# A nanobody against an acidic patch on a sulfurtransferase

How can a binder grip a surface crowded with carboxylates, which are costly to pull out of water? That is the problem at this site on the rhodanese-related sulfurtransferase of *Abyssicoccus albus*. No binder here has been made or assayed; structures and outcomes alike are computed.

The target: MEIKEIQMSELESKISLGESLNIIDVREDFEVQFGMIDGAEHIPMNDVPNRLDEFDQDQKYYIVCKSGGRSADVAMFLNRHDIDAVNVDGGMMEYKGGQ

The starting nanobody, our first incumbent: QVQLQESGGGLVQAGGSLRLSCAASGSTFNIRGMGWYRQAPGKQRELVAHSFRSGSTYYADSVKGRFTISRDNAKNTVYLQMNSLKPEDTAVYYCNAIQRLSSGPRVRYWGQGTQVTVSS

In silico complex, binder last:
Amino acid sequence: MEIKEIQMSELESKISLGESLNIIDVREDFEVQFGMIDGAEHIPMNDVPNRLDEFDQDQKYYIVCKSGGRSADVAMFLNRHDIDAVNVDGGMMEYKGGQ
Amino acid sequence: QVQLQESGGGLVQAGGSLRLSCAASGSTFNIRGMGWYRQAPGKQRELVAHSFRSGSTYYADSVKGRFTISRDNAKNTVYLQMNSLKPEDTAVYYCNAIQRLSSGPRVRYWGQGTQVTVSS
Repeated sequence: MEIKEIQMSELESKISLGESLNIIDVREDFEVQFGMIDGAEHIPMNDVPNRLDEFDQDQKYYIVCKSGGRSADVAMFLNRHDIDAVNVDGGMMEYKGGQ
Repeated sequence: QVQLQESGGGLVQAGGSLRLSCAASGSTFNIRGMGWYRQAPGKQRELVAHSFRSGSTYYADSVKGRFTISRDNAKNTVYLQMNSLKPEDTAVYYCNAIQRLSSGPRVRYWGQGTQVTVSS
């Protein structure tokens, strides 16, 4: 199944334009202690199935991990449950934090 | 405030069936989804089944094909039909509802739980 993707640079462009976005960081606890995108919600990948009821089917979500692999798996899982999820390719490794 | 009232739990032999019910009352405006979690002694509470606002459903792998969630929106009531019950299904089952006002945060409500015990 194909999933929707955008590049991290495109996500950052949306943020800089003031768009209100639902960003989900699916990295592990030890990874996020070094920082997350401001306003992102942290849900580790393995917790997503047990927290599926926290996602609204009428909202769009941008899924972020370190490099885009785990977040692609999460986006695919969410899409199977009719949740509009977009994978952020490149992940936090490409995140510049506004510069 | 939303109050959730579960019923239908009990003791049943393996292979049997039970039907749980959960009615929501109070300020039920903008309840988006309702579902069931369960917690066995010494284990983390796990999502068993969820009915989304759209009518679509989610089931944990351990209950697929045996459990069916359904919802009566007019009564703000969710049901869990549990068939082919196994001793491993023994747990306290909690009804849960998700409410989201406009642009506010999600608010999660829990029932008090109903015991399901499956004897072998």

Numbering runs sequentially along each chain, without an antibody scheme. Swaps are always in the nanobody, and each design is compared with the incumbent, the best so far.

## CDR1 and CDR3 along the acidic stretch

Arg32 forms salt bridges with target Asp56 and Asp58, and Ile98 rests on target Asp53. How does a design with phenylalanine in place of Arg32 and valine in place of Ile98 fare?

It fares far better in the prediction and becomes the incumbent. Phe32 lies across target Glu54, Phe55 and Asp56, while Val98 still meets Asp53. The binder's Arg53 now pairs with Asp56, so the ring may add packing while another arginine covers the charge. Neither swap can be credited alone.

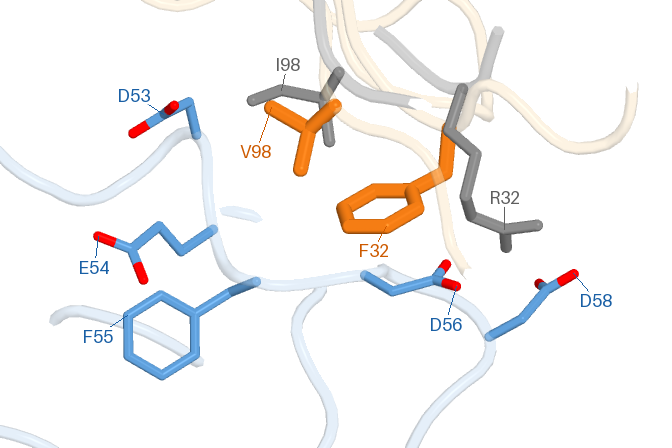
Phe32 and Val98 near target Asp53 through Asp56 and Asp58, with old side chains gray, new ones orange and target residues blue. Only one of the repeated predictions is pictured each time, with dashes for its possible hydrogen bonds; the text follows the consensus of the predictions, so the two can differ.

Arg106 pairs with target Glu41 and Glu54 but sits near the target's Arg51. Which way does binding move with histidine in its place?

Predicted binding moves upward, and His106 joins the incumbent. It packs against and hydrogen-bonds to Glu54. Relief from repulsion by Arg51 may outweigh the lost salt bridges.

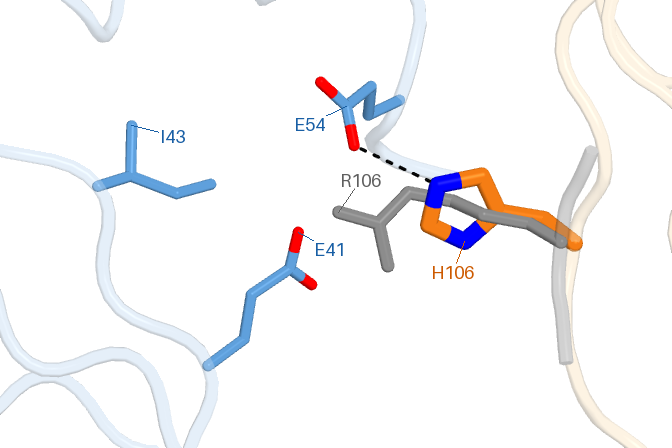
Histidine in place of Arg106, near target Glu41, Ile43 and Glu54.

## The loops facing target Leu52 to Gln59

Phe32 covers target Glu54 through Asp56, and Phe52 touches target Leu52, Gln57 and His81. Is leucine in place of Phe32, with tyrosine in place of Phe52, an upgrade?

No, it is a large predicted downgrade, with no reliable docking. Leucine may cover too little, or the added hydroxyl may fit poorly.

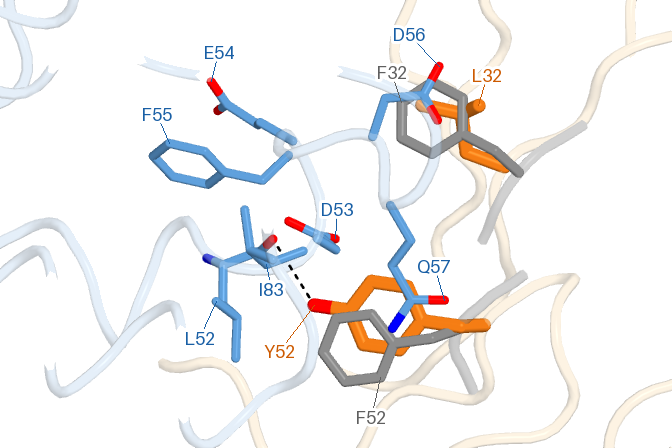
Leu32 and Tyr52 beside target Leu52 through Gln57.

Arg108 forms salt bridges with target Asp53 and Glu54, though it too lies near Arg51. How does proline in its place fare?

It is predicted to fare far worse, and the complex becomes uncertain. Proline removes the charge pairing and may also distort CDR3.

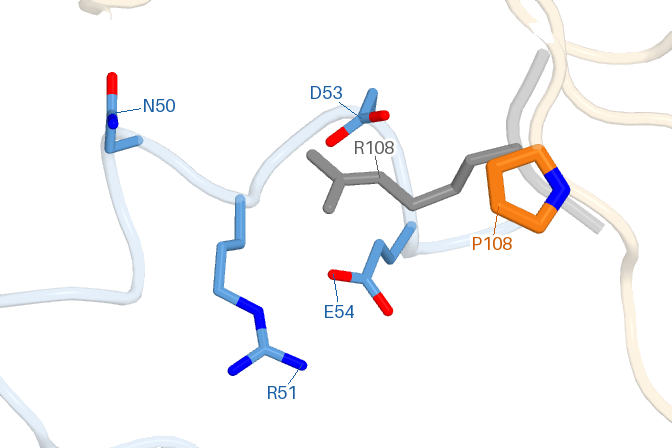
Proline in place of Arg108, overlaid on the earlier pose near target Arg51, Asp53 and Glu54.

Next to Phe32's contact with target Glu54 through Asp56, Arg53 pairs with target Asp56 and Asp58. Where does binding go with lysine in place of Phe32 and tyrosine in place of Arg53?

Predicted binding drops sharply, and no clear arrangement emerges. The design still offers a ring and a positive charge, which suggests that their placement matters.

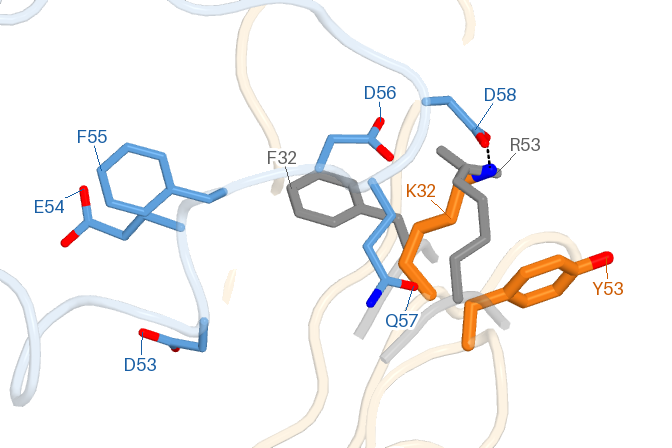
Lys32 and Tyr53 beside target Asp53 through Asp58.

Tyr58 leans on target Leu52 and His81, while Arg100 pairs with target Asp56 and touches Gln59. Is leucine in place of each an upgrade?

No, the modelled downgrade is large, and the binder's position is unresolved. Losing the ring, the salt bridge or both could be responsible.

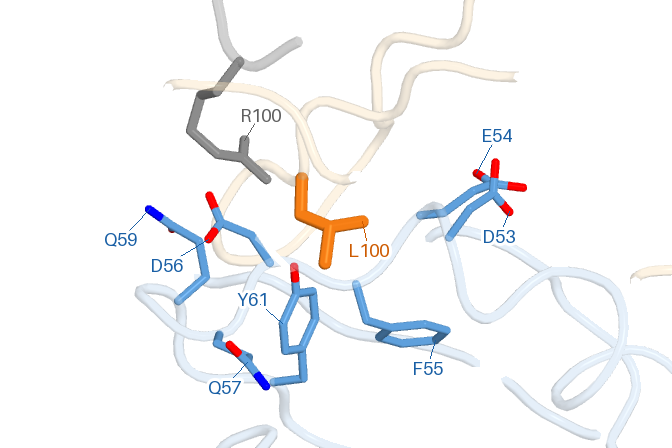
Leucine in place of Arg100, overlaid on the earlier pose near target Asp56, Gln59 and Tyr61.

How does glutamine in place of Arg100 fare on its own, given that arginine's salt bridge to target Asp56?

It fares far worse in the computation. Gln100 hydrogen-bonds to the target backbone at Asp53 and Glu54, but the salt bridge disappears, as does Phe32's packing. Arginine probably both matches the acid and helps keep the neighbouring ring seated.

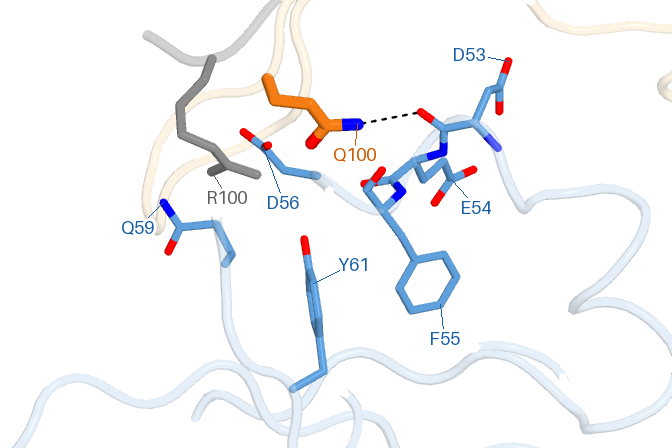
Glutamine in place of Arg100, near target Asp53 through Asp56.

## CDR2 around target Leu52, Gln57 and His81

Phe52 sits against all of these target residues. Which way does binding move with serine in its place?

It is predicted to fall steeply, with no dependable fit. Such a small polar side chain probably leaves bare the surface that the ring covered.

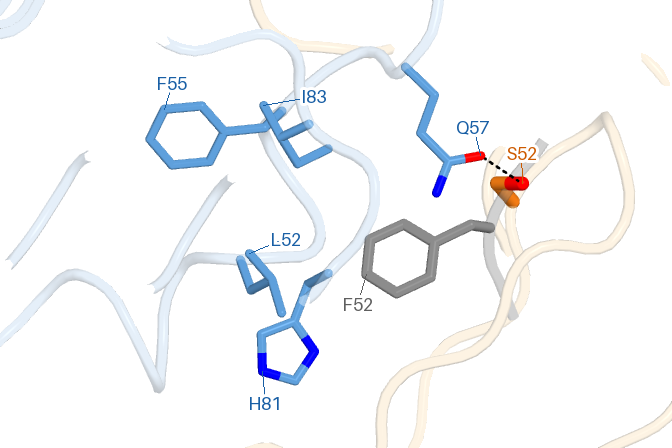
Serine in place of Phe52, near target Leu52, Gln57 and His81.

Tyr58 shares target Leu52 and His81 with that ring. Is asparagine in place of Tyr58 an upgrade?

No, it is a large computed downgrade. Asn58 reaches the same residues, although the binder's Asn96 stops packing on target Asp53. The contacts explain little, but an amide may cover this patch less well than a ring.

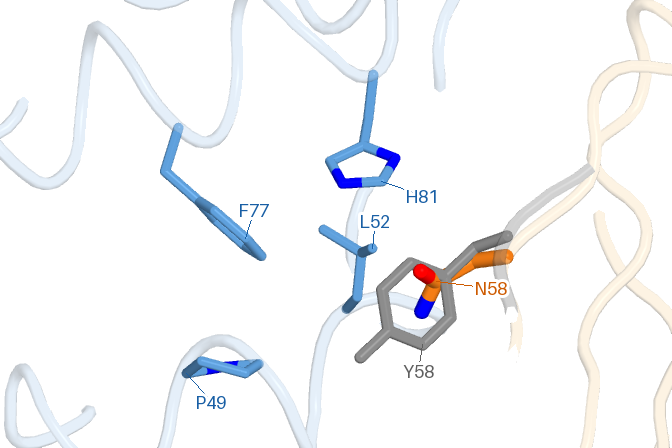
Asparagine in place of Tyr58, near target Leu52, Phe77 and His81.

Ser56 hydrogen-bonds to target Gln57. How does threonine in its place fare?

It is expected to fare far worse. Thr56 trades that bond for one to target Asp82 and touches His81. Phe52 loses His81, and Phe32 loses target Glu54 and Phe55, suggesting that the extra methyl group shifts the binder enough to loosen both rings.

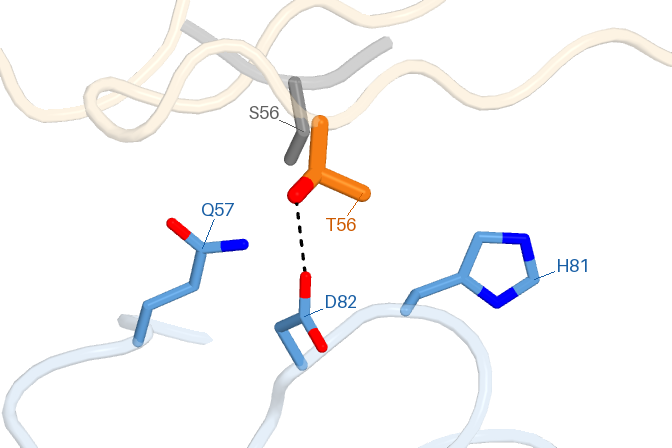
Threonine in place of Ser56, near target Gln57, His81 and Asp82.

Phe52 and Tyr58 jointly cover target Leu52 and His81. Where does binding go with glutamine in place of Phe52 and histidine in place of Tyr58?

It goes far downward in the prediction, without a convincing complex. This agrees with the single swaps here: smaller, more polar residues seem ill suited to the patch.

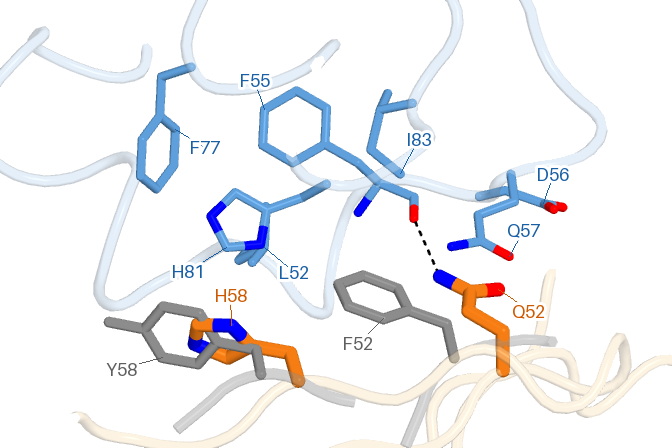
Gln52 and His58 near target Leu52, Gln57, Phe77 and His81.

## Across the loops, from target Asp53 to Gln57

Ser54 hydrogen-bonds to target Gln57, and Arg108 pairs with target Asp53 and Glu54. Is leucine in place of Ser54, with tyrosine in place of Arg108, an upgrade?

No, a large downgrade is predicted, and the docking is doubtful. Leucine lacks serine's hydroxyl and tyrosine lacks arginine's charge; either loss could matter.

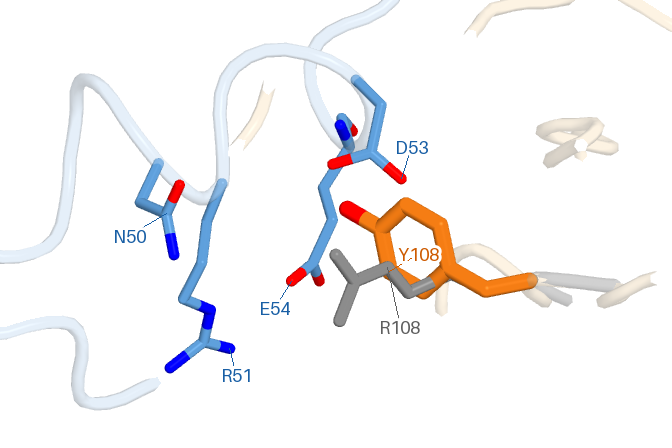
Tyrosine in place of Arg108, overlaid on the earlier pose near target Arg51, Asp53 and Glu54.

Phe32 packs on target Asp56, which is also Arg100's salt-bridge partner. How does glycine in place of Phe32, with glutamine in place of Arg100, fare?

It fares far worse in the model and finds no settled position. Gln100 was already costly alone, so glycine's share is unknown.

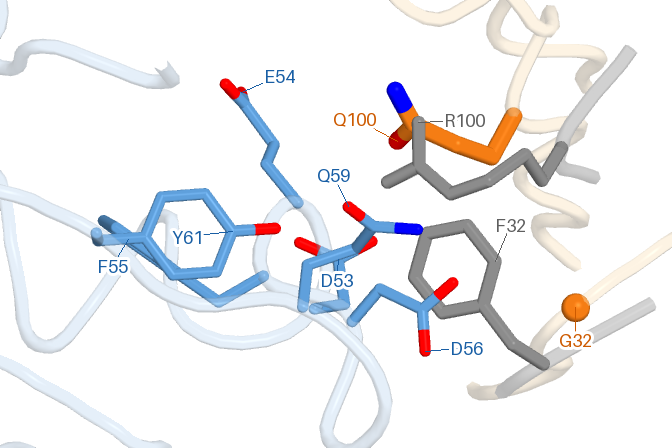
Gly32 and Gln100 near target Asp53 through Asp56.

Asn96 packs against and hydrogen-bonds to target Asp53. Which way does binding move with lysine in its place?

Predicted binding falls a long way, with no trustworthy geometry. Lysine complements the charge, but may be too long for a spot already surrounded by the binder's Tyr37, His50, Val98 and Arg108.

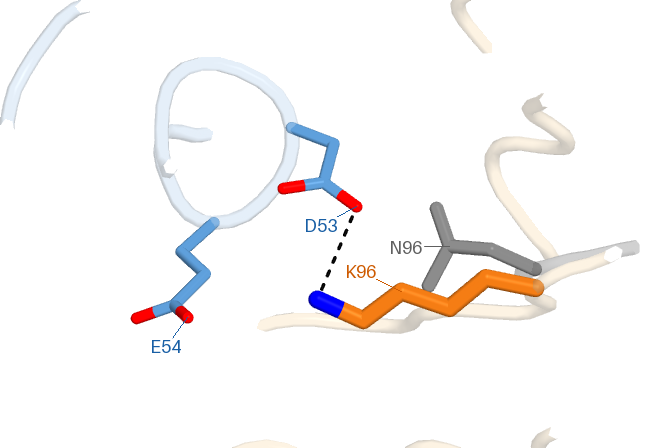
Lysine in place of Asn96, near target Asp53 and Glu54.

Phe32 spans target Glu54 through Asp56, and Phe52 meets target Leu52, Gln57 and His81. Is isoleucine in place of Phe32, with tryptophan in place of Phe52, an upgrade?

No, it is a large predicted downgrade. Ile32 reaches only Asp56. Trp52 gains a hydrogen bond to the target's Phe55 backbone but loses His81, and the binder's Ser54 loses its backbone bond to Gln57. Shape seems to matter beyond hydrophobicity, though the swaps cannot be separated.

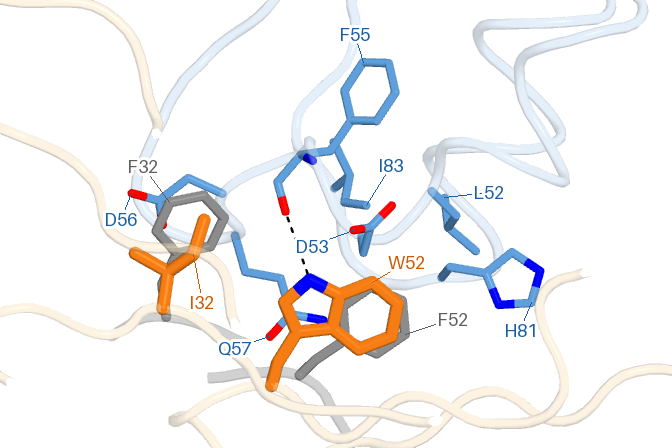
Ile32 and Trp52 near target Leu52, Phe55, Asp56, Gln57 and His81.

His106 hydrogen-bonds to target Glu54, while Arg108 pairs with target Asp53 and Glu54. How does lysine in place of His106, with tyrosine in place of Arg108, fare?

It is predicted to fare far worse. Lys106 bonds only to Glu54's backbone, and Tyr108 merely packs on that residue. A positive charge at 106 apparently cannot make up for the salt bridges lost at 108.

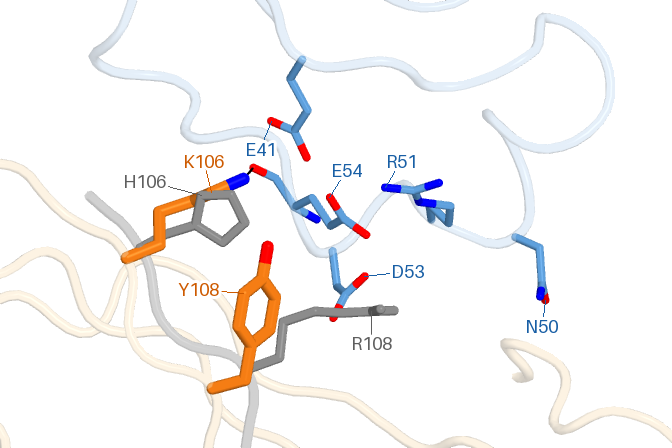
Lys106 and Tyr108 near target Glu41, Arg51, Asp53 and Glu54.

## What this target wants

The best design carries Phe32, Val98 and His106. It is predicted to bind far better than the start, with a confidently modelled interface.

Its sequence: QVQLQESGGGLVQAGGSLRLSCAASGSTFNIFGMGWYRQAPGKQRELVAHSFRSGSTYYADSVKGRFTISRDNAKNTVYLQMNSLKPEDTAVYYCNAVQRLSSGPHVRYWGQGTQVTVSS

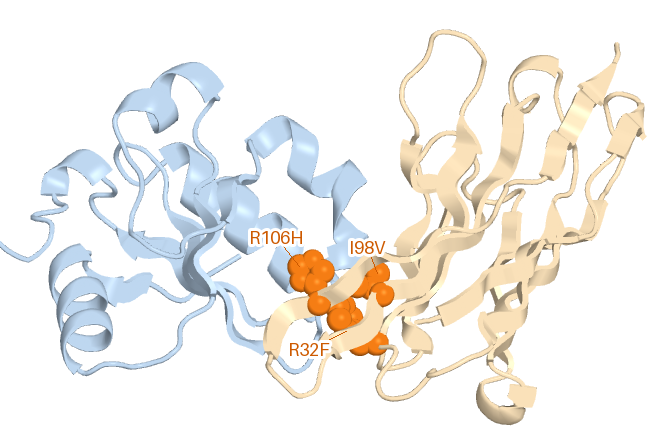
The final complex, target pale blue and binder pale orange, with side chains that differ from the start as orange spheres.

The predictions favor aromatic cover combined with well-placed charge. Phe52 and Tyr58 cover target Leu52 and His81, while Phe32, never swapped alone, lies over target Glu54 through Asp56. Arg100 and Arg108 pair with the target's acids, as does Arg53, though its contribution is not isolated.

Elsewhere they favor compact polar residues: Asn96 at target Asp53, His106 at target Glu54, and Ser56, with its neighbour Ser54, at target Gln57. The framework's Tyr37, Arg45 and Leu47 hold target Asn50 and remain untested.

The predictions argue against shrinking the CDR2 rings, neutralizing Arg100 or Arg108, and enlarging Ser56 or Asn96. They also discourage adding positive charge simply because the surface is acidic: histidine is favored over arginine at 106, near the target's own Arg51.